# Tuning a minibinder against an archaeal winged helix domain

Target, an ArnR1-like winged helix-turn-helix domain-containing protein from a Candidatus Bathyarchaeota archaeon: MSRGVRRKTILPETAEVFYKGRWIKASEIVPERVPKTKIEEARNEIVRRVISEIQSSSESSLTRPELIKICEDVSKERGLKRRVNYRFLLERGILGRLKGTRRYFLTEKAKEIYPELFAS

Starting minibinder, 69 residues: SDRERLERLSRRELIRVVRRMYRRYPHEFDPNIMSVLNEPMPDDEFREFVIDNILDVLDFGIDLDRFLQ

The predicted pose of the binder on its target:
């Protein structure tokens, strides 16, 4: 099975490749880097939206597709090429999945970290 | 932990794990996962994206050992 895009591993230094709309030497390809601050800003917005959505949800929780949608929306709005993954919410202890369900709930740690987002 | 095990794999090994898992669970991955495998990307960005996607699939009770060699 062929793939439409492949990362080049080794090419002659003088080889020309079509990259980002122009012909350049293979030795001139530098992978485009996404700034860490841009990713973290997106994560911060994801946190705000996730907490808001859960608080307004009749289920007081989100499914995985709902989490993915929020991450996708924030990522697109901020011009990110790849969707920011929701897993940081689990790794930072903001969300937990209830055993036996496919739903994700806010933890008490979320209130400790972001008390301002729970104001009412 | 599964994250620590995946962090020790080379980029090539991570690609192999994704391909093997994708054959079994194609709908559990980010739709762009297969195209990302071949993009010119800094290694830390690649590893973060790919490892998070693998862990998302594993969360539903899948044993990582089934996909390691």
């Amino acid at each position: 099975m062929s793939r439409g895009v492949r990362r080049k591993t080794i090419l002659p230094e003088t080889a020309e490749v079509f990259y980002k709309g122009r012909w350049i030497k293979a030795s001139e390809i530098v992978p485009e880097r996404v700034p860490k601050t841009k990713i973290e800003e997106a994560r911060n917005e994801i946190v705000r939206r996730v907490i808001s959505e859960i608080q307004s949800s009749s289920e007081s929780s989100l499914t995985r597709p709902e989490l993915i949608k929020i991450c996708e929306d924030v990522s697109k709005e901020r011009g990110l090429k790849r969707r920011v993954n929701y897993r940081f919410l689990l790794e930072r202890g903001i969300l937990g999945r209830l055993k036996g369900t496919r739903r994700y709930f806010l933890t008490e740690k979320a209130k400790e970290i972001y008390p301002e987002l729970f104001a009412s | 932990s599964d994250r620590e095990r995946l962090e020790r794999l080379s980029r090539r090994e991570l690609i192999r794990v994704v391909r093997r898992m994708y054959r079994r669970y194609p709908h559990e991955f980010d739709p762009n996962i297969m195209s990302v495998l071949n993009e010119p990307m800094p290694d830390d960005e690649f590893r973060e994206f790919v490892i998070d996607n693998i862990l998302d699939v594993l969360d539903f009770g899948i044993d990582l050992d089934r996909f390691l060699q």

The target site was rich in positive charge, with R33 and R82 in loops, R64 and R87 in helices, and R97 in a strand. The binder met it mainly with its acidic fourth helix and nearby loops.

All structures and binding changes here were computed, not measured. Each step made one or two swaps in the binder and was compared with the working design, the best up to that point.

## Step 1: D44N

On this prediction, D44N weakened binding. D44, in the binder's fourth helix, had formed salt bridges with target R33 and K36, and the variant had no reliable pose. Asparagine is similar in size but neutral, so the lost charge was the likely cause.

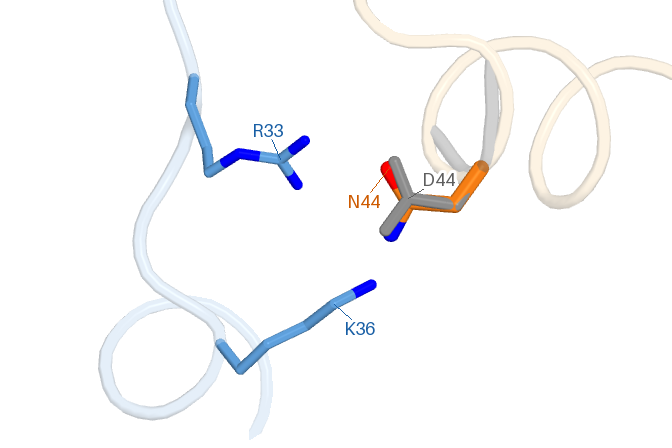
D44N overlaid on the earlier pose near target R33 and K36, with the old side chain gray, the new one orange and target residues blue. The close-ups each come from a single predicted structure, whose polar contacts are dashed; the discussion ignores those that don't recur across predictions.

## Step 2: D56P

With D56P in place, predicted binding fell. Further along that helix, D56 had hydrogen-bonded to target N85, packed against Y86 and paired with R87. The variant could not be placed with confidence. Proline lacks the charge and may also have distorted the helix.

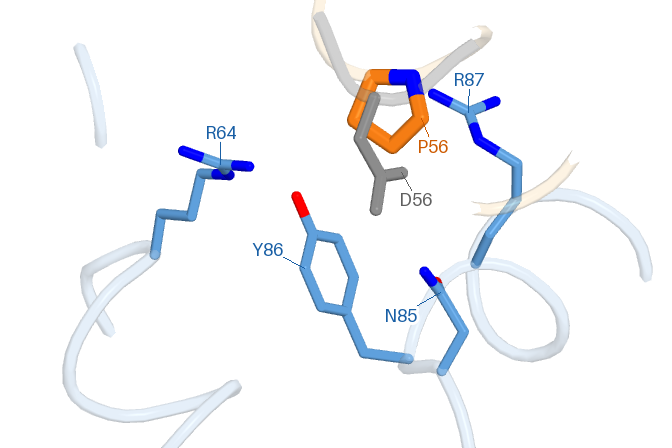
D56P overlaid on the earlier pose, with target R64, N85, Y86 and R87.

## Step 3: V36L + D59A

The model placed V36L + D59A far below the working design. V36, in the third helix, had rested against target R82. D59, in the fourth, had made a salt bridge with target R87 and a backbone hydrogen bond with R97. No dependable pose emerged, and either the larger leucine or the missing acid could have been responsible.

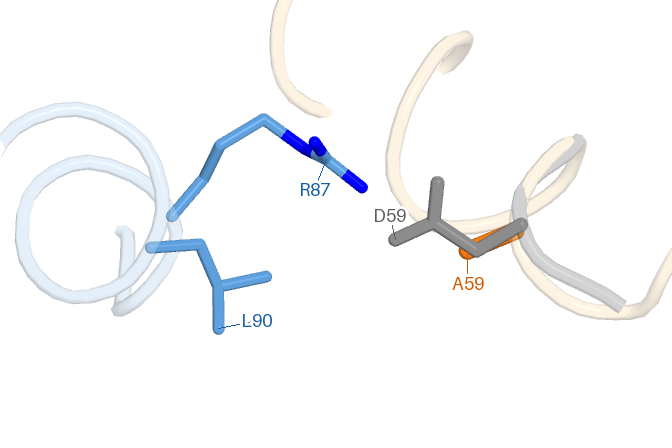
D59A overlaid on the earlier pose, with target R87 and L90.

## Step 4: E28D

E28D was strongly unfavorable for predicted binding. From a binder loop, E28 had reached target R64 with a salt bridge and a backbone hydrogen bond. Aspartate kept the charge but is one carbon shorter. Reach may have mattered, though the variant's pose was too uncertain to tell.

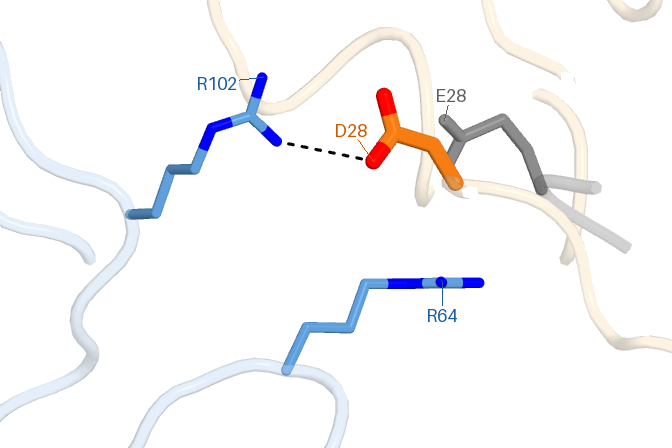
E28D with target R64 and R102.

## Step 5: E48D + D52Y

On this prediction, E48D + D52Y made binding much weaker. In the fourth helix, E48 had paired with target R43, while D52 had lain against N85 and R87. The swaps shortened one acid and replaced another with a bulky ring. The resulting pose was unreliable, and their effects could not be separated.

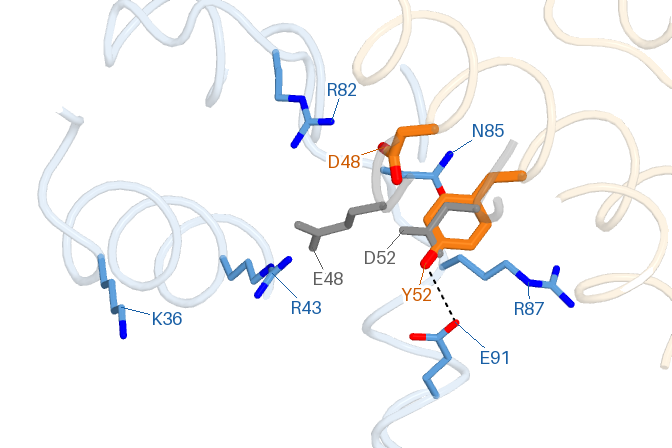
E48D + D52Y with target K36, R43, R82, N85, R87 and E91.

## Step 6: M41I

With M41I in place, predicted binding rose. This loop position packed against target R82 both before and after, while binder E39 lost its salt bridge to that arginine. The contacts did not explain the gain, though compact, branched isoleucine may have steadied the loop. M41I joined the working design.

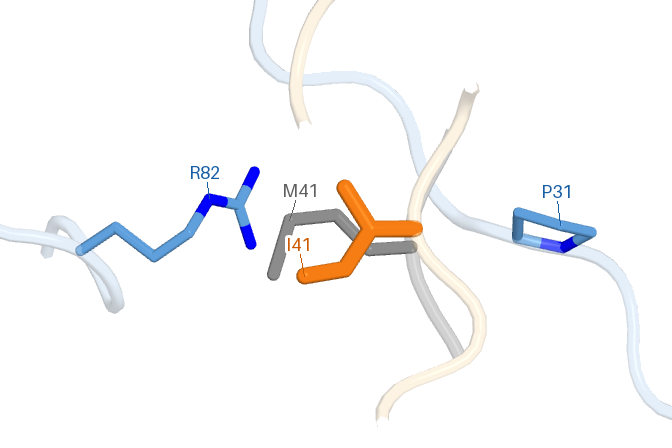
M41I with target P31 and R82.

## Step 7: R19H + F60W

R19H + F60W came out above the working design in the model. Position 19, in the second helix, had no steady target contact either way. In the loop after the fourth helix, F60 had packed against target R64, R97 and R102. W60 left R64, kept the other two, and both packed against and hydrogen-bonded to Y104.

Binder D59 also gained packing and a salt bridge with target R97, plus a hydrogen bond to Y104. Tryptophan's broad ring and NH group offered a plausible explanation, but neither swap was tested alone. Both were carried forward.

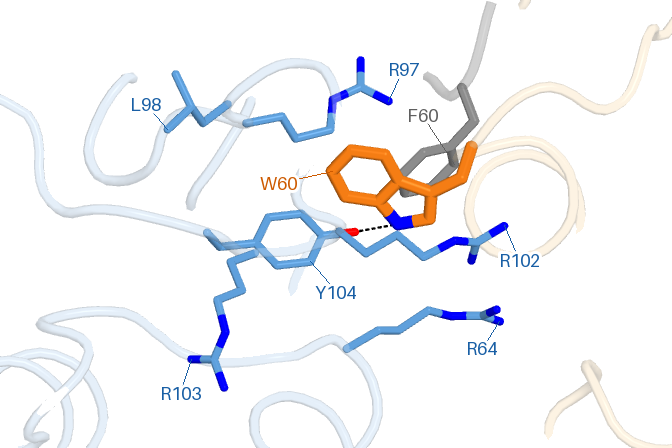
F60W with target R64, R97, L98, R102, R103 and Y104.

## Step 8: F49K

F49K was highly unfavorable for modelled binding. F49, in the fourth helix, had packed against target R82, and the variant found no convincing pose. Lysine removed an aromatic surface and probably brought a repelling charge near the arginine.

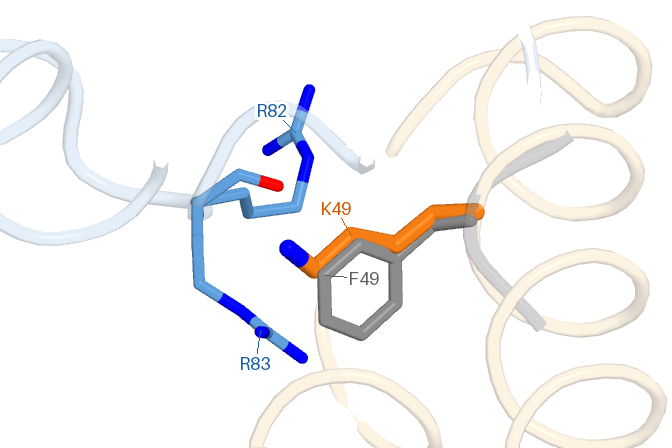
F49K overlaid on the earlier pose, with target R82 and R83.

## Step 9: W60R

On this prediction, W60R weakened binding sharply. The tryptophan's contacts with target R97, R102 and Y104 disappeared, and the new arginine sat near the like charge of R64. The pose shifted, and binder D59 lost its hold on R97. Repulsion likely compounded the loss of the ring.

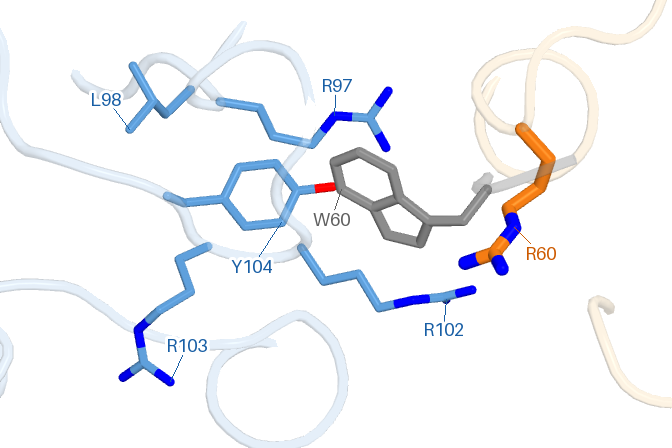
W60R with target R97, L98, R102, R103 and Y104.

## Step 10: D59E

With D59E in place, predicted binding fell steeply. Glutamate kept the salt bridges to target R87 and R97 and the hydrogen bond to Y104, but lost the packing and backbone hydrogen bond with R97. Binder W60 lost its own bond to Y104, and binder P40 came away from target Y19 and I29. The extra carbon seemed to disturb a close fit.

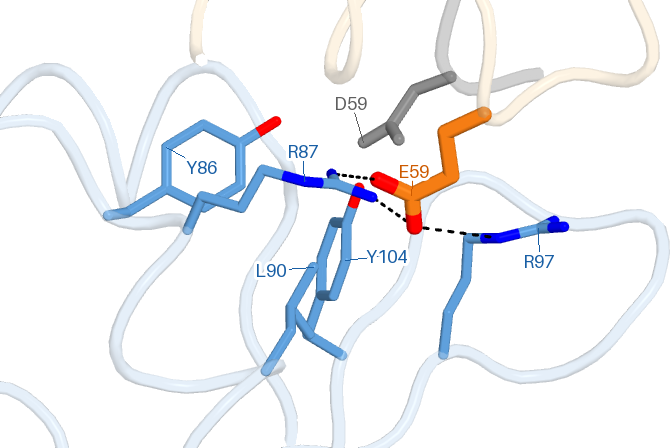
D59E with target Y86, R87, L90, R97 and Y104.

## Step 11: N38R + W60H

The model put N38R + W60H far behind the working design. Position 38, in the third helix, made no lasting target contact before or after. Where W60 had lain against target R97, R102 and Y104, histidine only grazed R64 and R102. Binder D59 lost the contacts gained in step 7, although D30 picked up packing with target R83. The smaller ring was the likelier culprit, but N38R could have contributed.

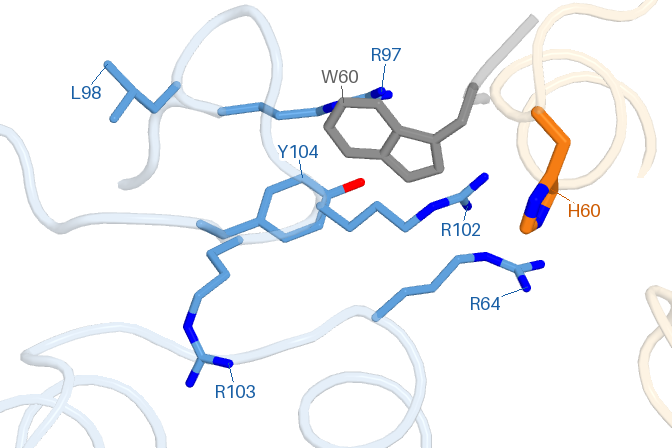
W60H with target R64, R97, L98, R102, R103 and Y104.

## Step 12: D56E

D56E was favorable for predicted binding. Glutamate kept the backbone hydrogen bond with target R64 and the packing against Y86, but gave up hydrogen bonds to N85 and Y86. Its salt bridge moved from R87 to R83, and it now packed against R87.

Binder W60 gained contact with target R103, while P40, P42 and E45 lost their respective contacts with target Y19, E32 and R33. The longer acid apparently reached a new partner while preserving the charge and helix compatibility that proline lacked. D56E entered the working design.

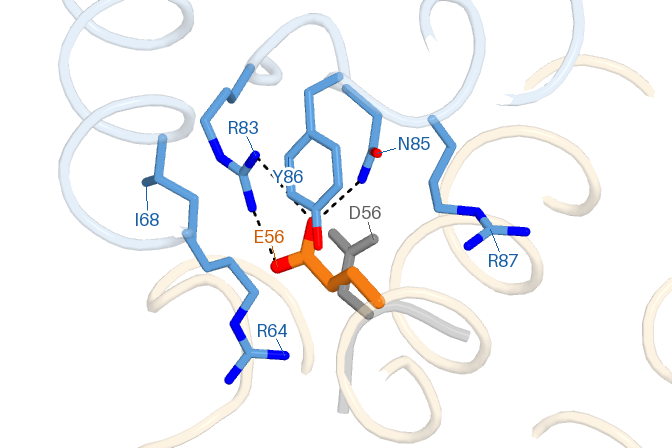
D56E with target R64, I68, R83, N85, Y86 and R87.

## Step 13: P42F

On this prediction, P42F made binding far weaker. P42, in the loop before the fourth helix, had nestled against target P31 and R33. The variant had no trustworthy pose. Phenylalanine may have been too large, or the loop may have needed proline's rigidity.

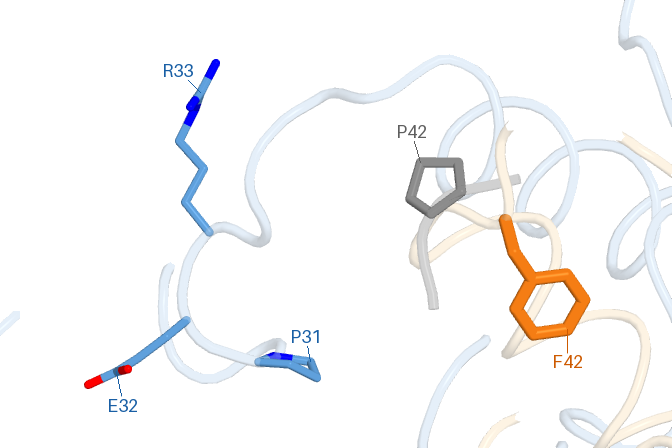
P42F with target P31, E32 and R33.

## Step 14: E28K

With E28K in place, predicted binding dropped. The salt bridge to target R64 vanished, and lysine found no steady partner. Binder W60 gained packing with R64, but E56 lost its backbone bond there, and binder R3 and D52 lost packing with target E91 and R87, respectively. Together with step 4, this suggested that position 28 needed both negative charge and length.

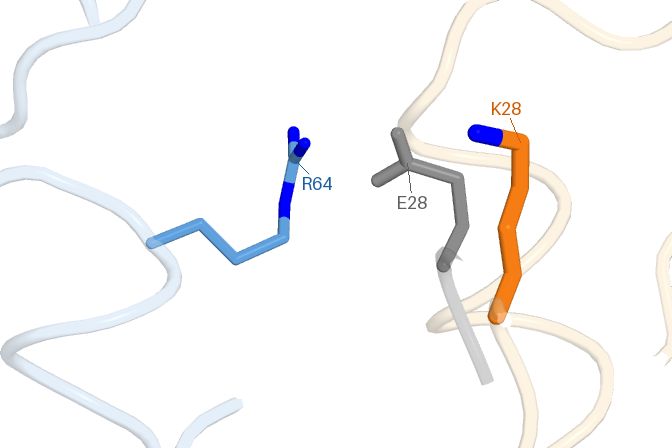
E28K with target R64.

## Step 15: R3N + E7R

R3N + E7R landed far below the working design in the model. In the first helix, binder R3 had packed and formed a salt bridge with target E91, despite lying near the positive R87. Asparagine only brushed E91. Position 7 had no stable target contact either way, and binder W60 lost contact with target R103. The broken bridge may have mattered, as may the loss of an acid at position 7.

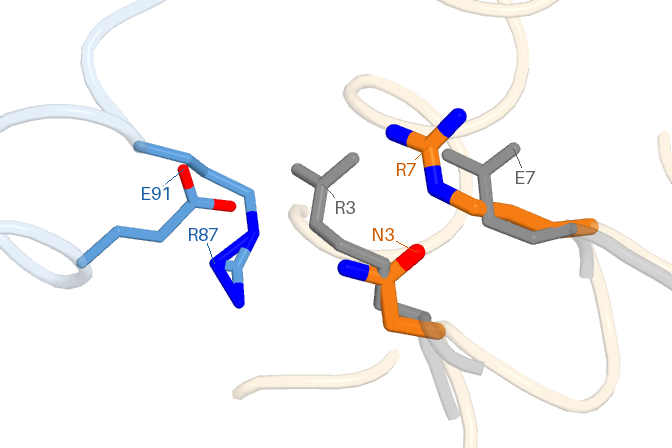
R3N + E7R with target R87 and E91.

## Step 16: I41W

I41W was very unfavorable for predicted binding. Tryptophan still packed against target R82, and binder P42 regained contact with target E32. However, binder V36, D52 and W60 lost packing with target R82, R87 and R103, respectively. Since methionine, isoleucine and tryptophan all touched R82, fit probably mattered more than contact alone, with the large ring crowding its neighbors.

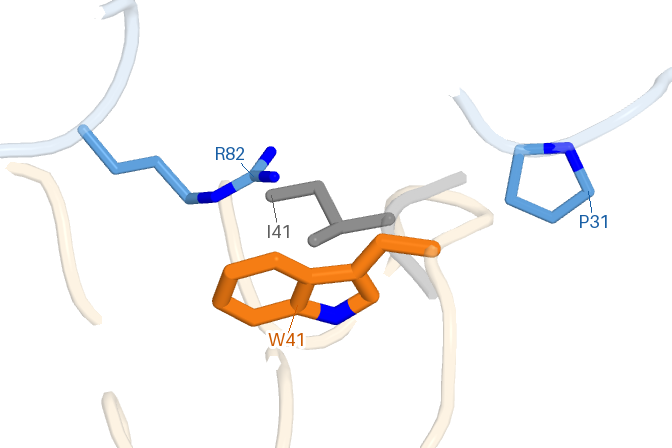
I41W with target P31 and R82.

## The final design

The best design came from step 12 and carried R19H + M41I + D56E + F60W. Its predicted binding was far better than the starting design's, and its interface was modelled with confidence.

Final sequence: SDRERLERLSRRELIRVVHRMYRRYPHEFDPNIMSVLNEPIPDDEFREFVIDNILEVLDWGIDLDRFLQ

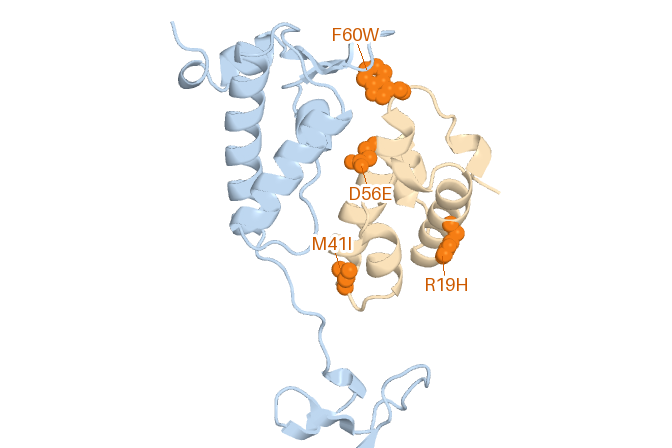
The final complex, with the target pale blue, the binder pale orange and the side chains changed from the start as orange spheres.

## What this target wanted from a binder

The predictions favored acids of the right length facing the target's arginines: glutamate at binder position 28 for R64 and at 56 for R83, and aspartate at 44 for R33 and at 59 for R87 and R97. Binder D30, E45 and E48 added salt bridges, and binder R3 paired with target E91, though none of these was tested alone.

They also favored well-fitted packing, with I41 and F49 against target R82, P42 against P31 and R33, and W60 against R97, R102, R103 and Y104. The changes they argued against were positive charge at 28, 49 or 60, a neutral amide at 44, large rings at 41 or 42, and proline at 56. Even exchanging aspartate and glutamate depended on position: the longer acid was preferred at 28 and 56, and the shorter one at 59.